User: The target is a copper chaperone from Bacteroidota, and the binder is an antibody Fv.

Target: MNTENILLFKSNIKTASDKFAVERILDIHPHIEQWTVDQQDEDCILRVISPRLTHNHVIDMVRGCGYHCEELKD

Starting design: VH: QVQLQQSGPRLVRPSQTLSLTCAISGDSVTNEDAVWSWIRQSPSRGLEWLGRTYKVGRFRNDYAVSVKSRITVNPDTSRNQFTLQLNSVTPEDTALYYCAREVLIGVSFVLDYWGQGTLVTVSS VL: QSALTQPASVSGSPGQSITISCTGTSSDVAKLKGVSWYQQHPDKAPKVLLYDVSQRPSGVSSRFSGSKSGNTASLTISGLQAEDQADYHCSSLDKDIKIVFGGGTKLTVL

Predicted complex (target, then binder):
């Protein structure tokens, strides 16, 4: 079983406006298969399905939009 | 080999809470590479994914929009099981209920092991 | 109404090929992300046949193949056999990475 293709993050992408801001970068990325934010979770969990990106790639993109993003550790 | 064994009542009256349990052998409910889900099946709606629980750090949940206000899926690490609670049931909740394991393979969430199914009837 | 549309039934004779379609009808599923196919015999739980549109798990016959074009995924069963008579369900991920199933297709082998 390979779970490396789903990347999970804590974020502060809390409002619909926040989601729209991040959407402009994530929706167009050629190596992001799918993404979503669970804004009902207190950690605003960002989920990214990507066979090719690492956590640091996504963190850099989200922080570049002006939002906090860190790897969701187990 | 992973096996999922379901238990719970088969008859529930309207407005009550439907509660089902899924016992896991050959894997752990705390396995962070797996996701634990409930699905139901009825002639009118076919297969319907209801929700999941999974552990990344702490346990987390996702629920189908159609049942989100009434559903809770809870892990029980001491008994290696997870439960479905569906509140305020109506006859439209009559269905064959399955628990299953989800795993991400490639970019699909695949339901690779299923419980035996529990036919729950909601009736007066 | 399922957001993934399948024909209610299809039929074929032994040895023939048949195709079952799965079409995303809402914006939430029209991109058909993470498409899987399940076979379900009477009184049994579903069993995965394909994932990622066309990938076969170990132990699944090469008679089962899959494809996707636009908003429609297809399951093709070649060399139809009596034991293929079953219900077939497609699934995909919606915009929130939750599983959505199609309405199901009953295959009859005549």
């Amino acid at each position: 079983m390979n779970t490396e293709n789903i990347l999970l993050f804590k974020s502060n992408i809390k409002t619909a406006s926040d989601k729209f801001a991040v959407e402009r970068i994530l929706d167009i990325h050629p190596h992001i298969e799918q993404w979503t934010v669970d804004q009902q979770d207190e950690d605003c969990i960002l989920r990214v399905i990507s066979p090719r990106l690492t956590h640091n790639h996504v963190i850099d993109m989200v922080r570049g939009c002006g939002y906090h993003c860190e790897e969701l550790k187990d | 080999q992973v096996q999922l064994q379901q238990s719970g009542p088969r008859l529930v009256r309207p407005s009550q809470t439907l509660s089902l349990t899924c016992a896991i052998s050959g894997d752990s409910v705390t396995n962070e590479d797996a996701v634990w889900s409930w699905i139901r099946q009825s002639p009118s709606r076919g297969l319907e994914w209801l929700g999941r629980t999974y552990k990344v750090g702490r346990f987390r949940n996702d629920y189908a929009v159609s049942v989100k206000s009434r559903i809770t899926v809870n892990p029980d690490t001491s008994r290696n099981q997870f439960t479905l609670q569906l509140n305020s049931v109506t006859p439209e909740d009559t269905a064959l209920y399955y628990c299953a394991r989800e795993v991400l393979i490639g970019v699909s969430f695949v339901l690779d092991y299923w419980g035996q199914g529990t036919l729950v009837t909601v009736s007066s | 109404q399922s957001a993934l549309t399948q024909p209610a039934s299809v039929s074929g004779s032994p040895g023939q090929s048949i195709t079952i379609s799965c079409t995303g009808t809402s914006s939430d599923v029209a991109k058909l992300k993470g498409v899987s196919w399940y076979q379900q015999h009477p009184d049994k739980a579903p069993k995965v046949l394909l994932y990622d549109v066309s990938q076969r798990p170990s132990g699944v016959s090469s008679r089962f193949s899959g494809s996707k074009s636009g908003n429609t995924a297809s399951l093709t069963i070649s060399g139809l056999q009596a034991e293929d008579q079953a219900d077939y369900h497609c699934s995909s991920l919606d915009k929130d990475i939750k599983i959505v199933f199609g309405g199901g297709t009953k295959l009859t082998v005549l």

How does this design sit on the target?

Reply: Every structure and outcome here comes from computation, with nothing measured in an assay. Numbering runs sequentially along each chain, without an antibody scheme.

In CDR-H2, VH Arg58 and Arg60 meet the target's acidic loop, Asp41 to Asp43. CDR-H3 lies across the target's N-terminal residues and reaches Ile49 and Pro51. CDR-H1 sits by both ends of the target chain, while VL covers the strand from Glu33 to Thr36. Each candidate is compared with the parent sequence, meaning the best design so far.

User: Does VH R58V reduce the binder's predicted affinity for the target?

Reply: Yes, predicted affinity falls sharply. VH Arg58 forms salt bridges with the target's Asp41, Glu42 and Asp43, which a short, neutral valine cannot make. That probably explains the loss, though the candidate cannot be placed reliably on the target. Arg58 stays.

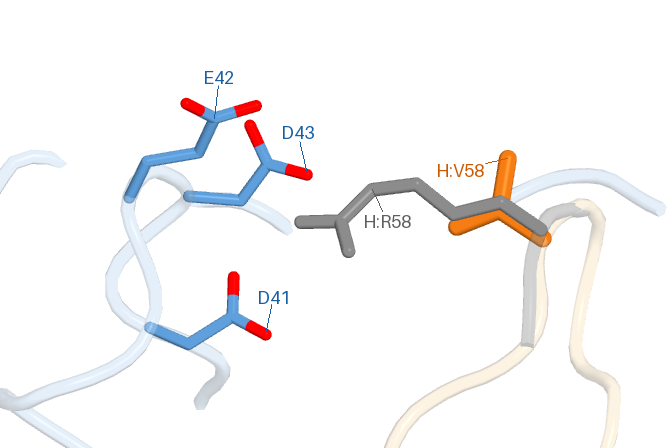
VH R58V laid onto the parent's pose, with the old side chain gray, the new one orange, and target Asp41, Glu42 and Asp43 blue. Dashes in these pictures mark polar contacts in a single prediction; a bond that most other predictions lack is treated as absent in the text.

User: If VH E32K were made, would predicted binding suffer?

Reply: No, it is expected to improve greatly. VH Glu32, in CDR-H1, rests against the target's C-terminal Asp74, putting like charges together. Lysine keeps the contact and reverses the charge. No salt bridge appears, so relief of repulsion is the likeliest reason. E32K joins the parent sequence.

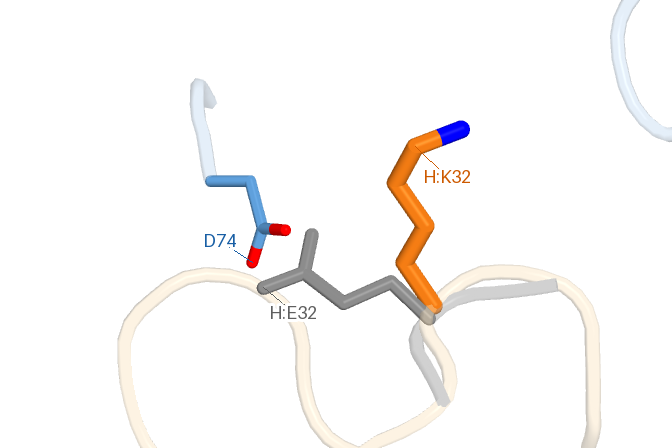
VH E32K beside target Asp74.

User: Up, down or flat: how does VH L104W affect modelled binding?

Reply: Down. In the parent sequence, VH Leu104 of CDR-H3 lies against the target's Met1, Asn5 and Ile6, and tryptophan keeps only Ile6. VH Phe109 gains contact with target Ile49, but VH Asp33 loses target Thr3 and VH Val56 loses target Leu8. The large ring seems to unsettle the surrounding fit, and the edit is dropped.

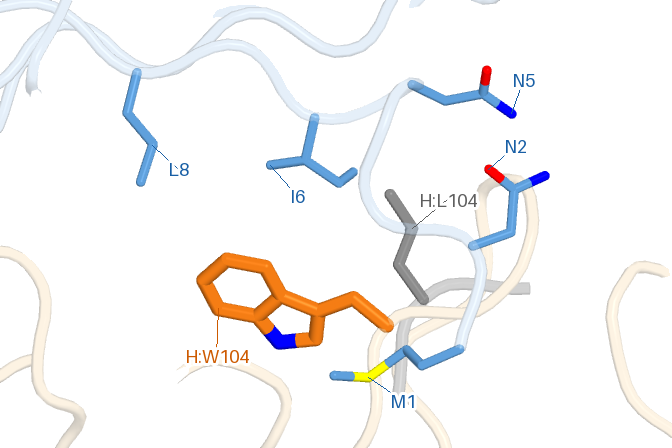
VH L104W with target Met1, Asn2, Asn5, Ile6 and Leu8.

User: Does VH L104Y weaken or strengthen predicted binding?

Reply: It weakens predicted binding severely. No dependable pose emerges, so what replaces leucine's contacts with target Met1, Asn5 and Ile6 is unknown. Together with tryptophan, this suggests that large aromatic rings fit poorly here. Leu104 remains.

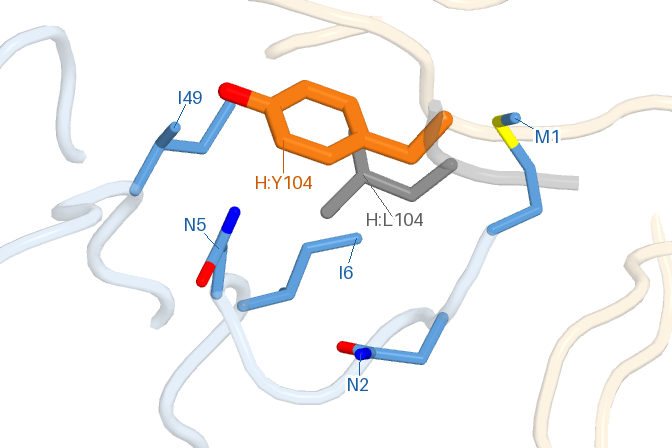
VH L104Y with target Met1, Asn2, Asn5, Ile6 and Ile49.

User: Tell me plainly whether VH D33L helps or harms modelled binding.

Reply: It harms it, by prediction. In the parent sequence, VH Asp33 of CDR-H1 sits against the target's Thr3 and hydrogen-bonds to it. Leucine has no polar group and only grazes Thr3, so losing that pairing is a plausible cause. Aspartate is kept.

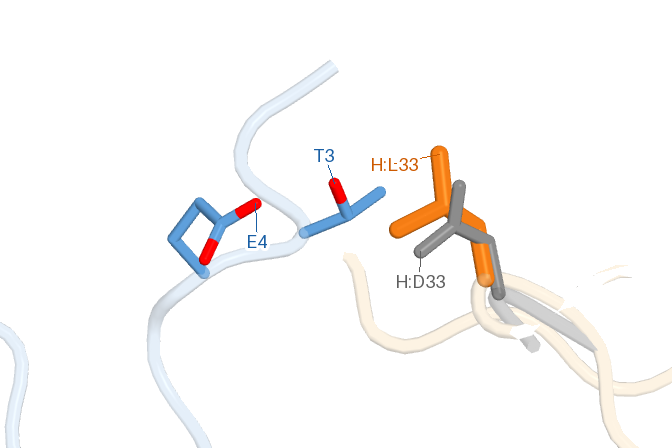
VH D33L near target Thr3 and Glu4.

User: Does VH I105R reduce the computed affinity?

Reply: Yes, computed affinity drops. VH Ile105, in CDR-H3, merely brushes the target's Met1, and arginine finds no consistent partner. So faint a contact does little to explain the result. The parent sequence is unchanged.

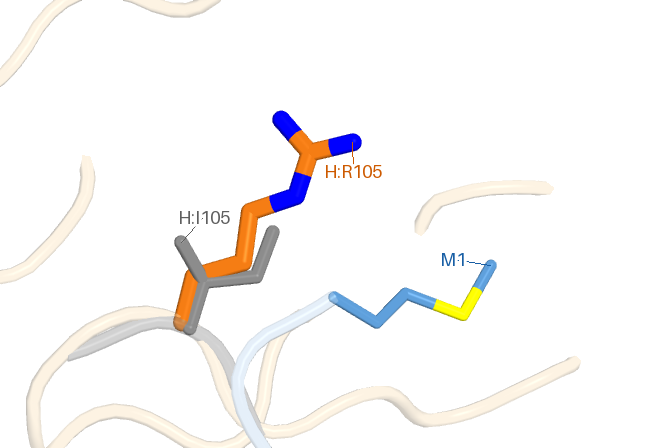
VH I105R with target Met1.

User: If VH V35W were made, would predicted binding suffer?

Reply: No, it is predicted to improve. VH Val35, in CDR-H1, has no lasting contact with the target, whereas tryptophan reaches Ile6 on a target strand. Covering that hydrophobic side chain probably supplies the gain, even though VH Arg52 now lies near the similarly charged target Arg47. V35W is carried forward alongside E32K.

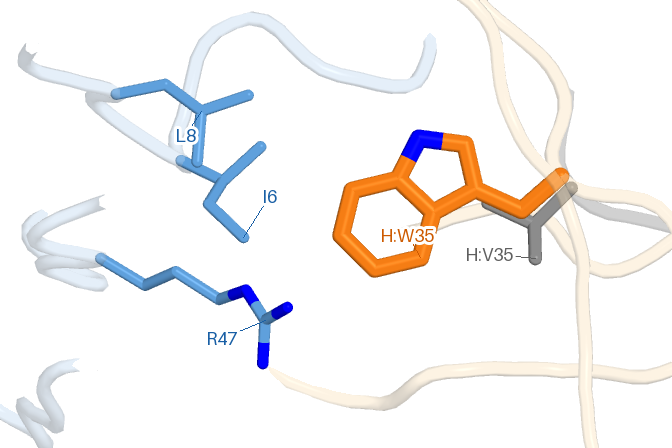
VH V35W with target Ile6, Leu8 and Arg47.

User: Up, down or flat: what does VH V56S do to computed binding?

Reply: Down. VH Val56, in CDR-H2, nestles against the target's Leu8 and Leu72. Serine only skims those leucines and Asp74. A small polar group is probably a poor cover for this greasy patch, so valine stays.

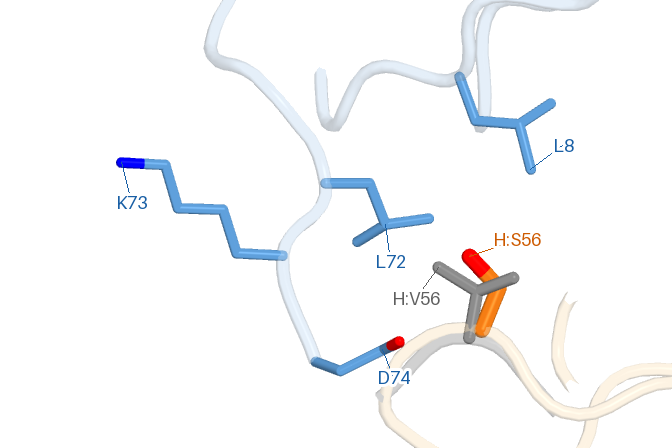
VH V56S with target Leu8, Leu72, Lys73 and Asp74.

User: Does VH R60A weaken or strengthen modelled binding?

Reply: Modelled binding weakens greatly. VH Arg60 reaches from CDR-H2 to form salt bridges with the target's Asp41 and Asp43, and it also leans on Leu72. Alanine gives these up for a glancing touch on target Ile45. A new hydrogen bond from VH Lys68 to target Gln40 apparently cannot replace the lost charge and reach. Arg60 is retained.

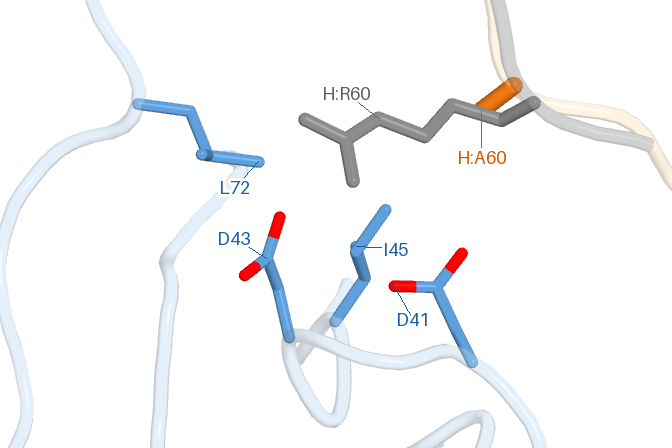
VH R60A with target Asp41, Asp43, Ile45 and Leu72.

User: Plainly, is VH V107H expected to help or harm binding?

Reply: It is expected to harm it badly. VH Val107, in CDR-H3, fits against the target's Glu33, Ile49 and Pro51. Histidine keeps only Glu33, which suggests that its polar ring is ill suited to the nonpolar part of this surface. The edit is set aside.

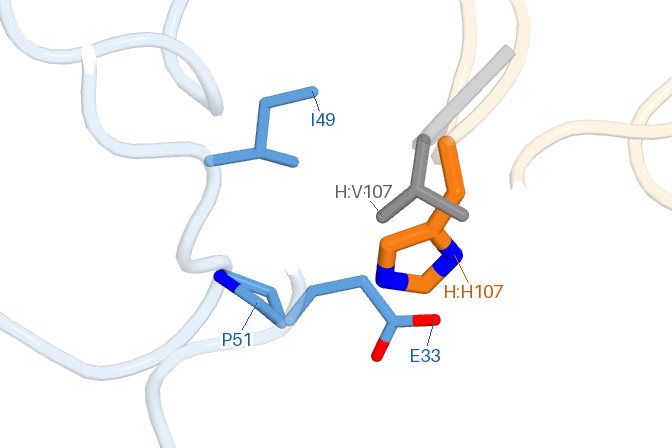
VH V107H with target Glu33, Ile49 and Pro51.

User: Does VH V107Y reduce predicted affinity?

Reply: Yes, the predicted loss is large. Tyrosine touches target Glu33, Ile49 and Pro51 just as valine does, but VH Val56 loses its contact with target Leu8. The contacts hardly account for so big a drop. Since both rings fare badly, the position may need a compact side chain, and Val107 stays.

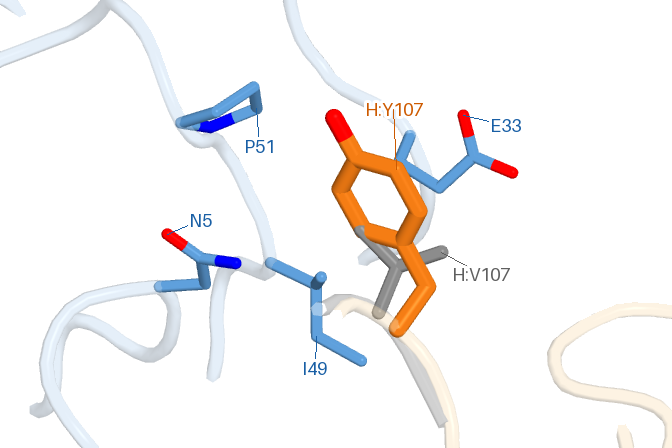
VH V107Y with target Asn5, Glu33, Ile49 and Pro51.

User: If VH I105S were made, would modelled binding suffer?

Reply: Yes, modelled binding would suffer. In the current parent sequence, VH Ile105 has no persistent target contact. Serine lightly touches target Met1, and neighbouring VH Leu104 gains a backbone-to-backbone hydrogen bond with target Asn2. These additions leave the decline unexplained, and the candidate is not adopted.

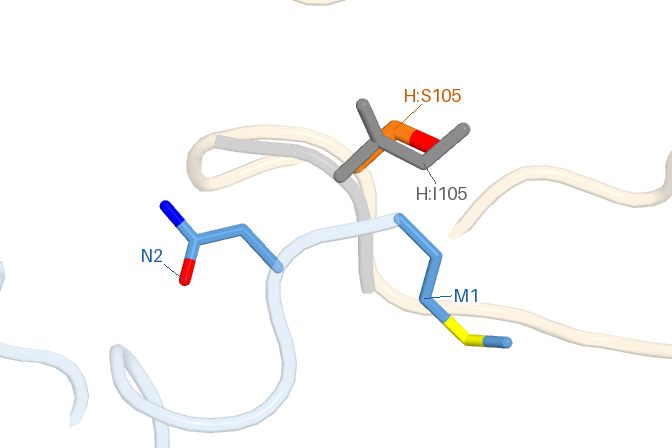
VH I105S near target Met1 and Asn2.

User: Up, down or flat: how does VH L104D affect predicted binding?

Reply: Far down. VH Leu104 now rests on the target's Asn5 and Ile6, and aspartate trades that packing for a hydrogen bond to the Asn5 backbone. VH Lys55 gains a salt bridge with target Asp74, while VH Val56 loses target Leu8. The new polar contacts probably cannot repay the lost packing and the cost of placing a charge by a hydrophobic surface. Leucine is kept.

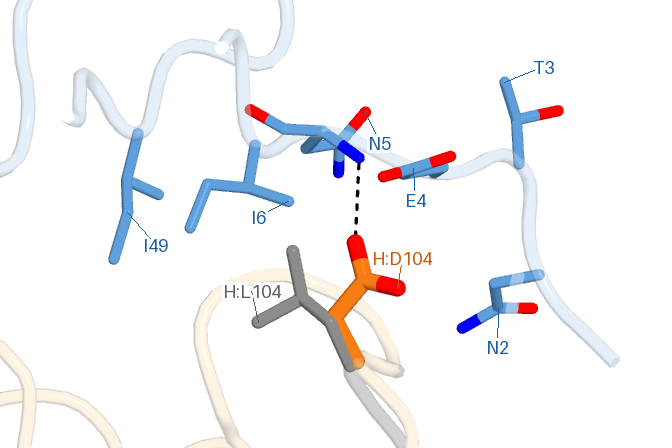
VH L104D with target Asn2 through Ile6 and Ile49.

User: Does VH I105L weaken or strengthen computed binding?

Reply: It strengthens computed binding. Where isoleucine has no regular partner, leucine just grazes the target's Met1 and Asn2. The backbones of VH Leu104 and Gly106 both gain hydrogen bonds to target Asn2. Moving the side-chain branch farther from the backbone may let the loop settle better. The Leu104 bond alone is no sufficient explanation, because the serine candidate has it too. I105L enters the parent sequence.

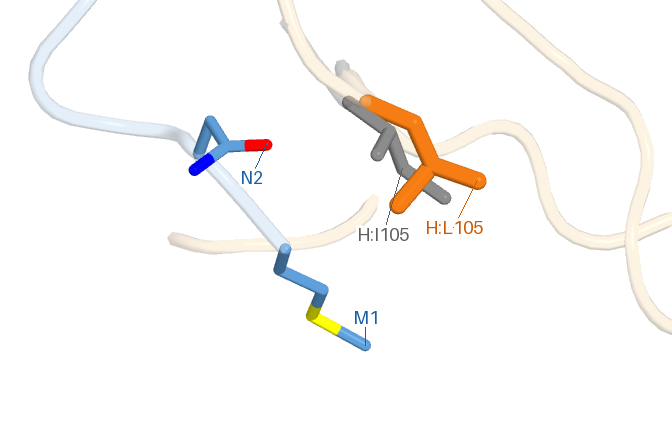
VH I105L near target Met1 and Asn2.

User: Tell me plainly whether VH D33T helps or harms predicted binding.

Reply: It is predicted to harm it. Threonine sits against target Thr3 but lacks the hydrogen bond that aspartate makes. VH Gly106 also loses its bond to target Asn2, and VH Arg60 its contact with target Ile45. As with leucine here, the result points to a role for the carboxylate, so Asp33 stays.

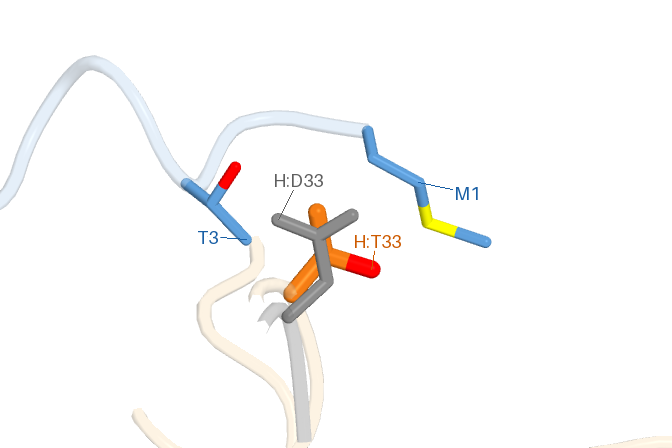
VH D33T with target Met1 and Thr3.

User: Does VL I97L reduce the modelled affinity?

Reply: Yes, modelled affinity declines. VL Ile97, in CDR-L3, lies across the target's Gln34, Trp35, Thr36, Arg47 and Ile49. Leucine keeps all but Trp35. The two side chains are isomers, so isoleucine's branching probably matches these strands better. The edit is not kept.

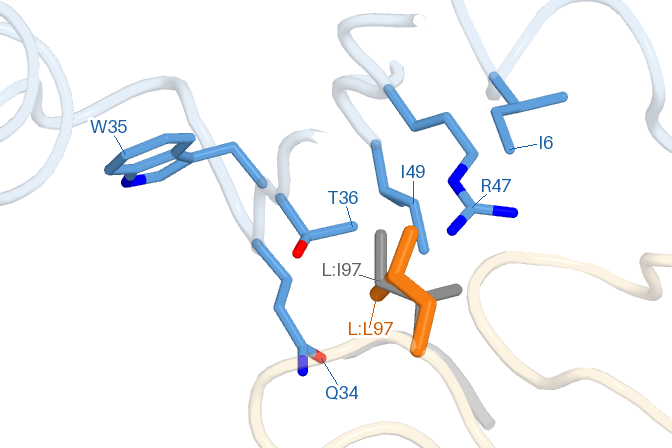
VL I97L with target Ile6, Gln34, Trp35, Thr36, Arg47 and Ile49.

User: Which design comes out best overall?

Reply: The one carrying VH E32K, V35W and I105L. It is predicted to bind far better than the starting design, and its interface is modelled with confidence.

Final design: VH: QVQLQQSGPRLVRPSQTLSLTCAISGDSVTNKDAWWSWIRQSPSRGLEWLGRTYKVGRFRNDYAVSVKSRITVNPDTSRNQFTLQLNSVTPEDTALYYCAREVLLGVSFVLDYWGQGTLVTVSS VL: QSALTQPASVSGSPGQSITISCTGTSSDVAKLKGVSWYQQHPDKAPKVLLYDVSQRPSGVSSRFSGSKSGNTASLTISGLQAEDQADYHCSSLDKDIKIVFGGGTKLTVL

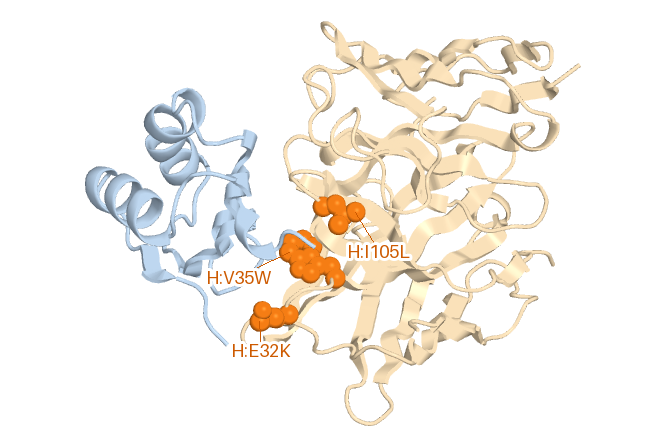
The whole final complex, with the target pale blue, the binder pale orange and the side chains that differ from the start as orange spheres.

User: What does this target want from a binder?

Reply: The predictions favor positive charge facing its acidic loop and tail: arginines at VH 58 and 60 for target Asp41 to Asp43, and lysine over glutamate at VH 32 beside Asp74.

They also favor hydrophobic side chains of a particular size and shape. Tryptophan at VH 35 and leucine at VH 104 cover target Ile6, valine at VH 56 meets Leu8 and Leu72, valine at VH 107 meets Ile49 and Pro51, and isoleucine at VL 97 spans the strands around Trp35. At the target's N-terminus, they prefer aspartate at VH 33 to bond with Thr3, and leucine at VH 105, perhaps for its effect on the loop backbone.

They argue against removing either arginine, putting large rings at VH 104 or 107, and placing polar or charged groups at VH 56, 104 or 105. Extra bulk is favored at VH 35, where the smaller residue falls short of the target, and disfavored at VH 104 and 107, where aliphatic residues already fit against it.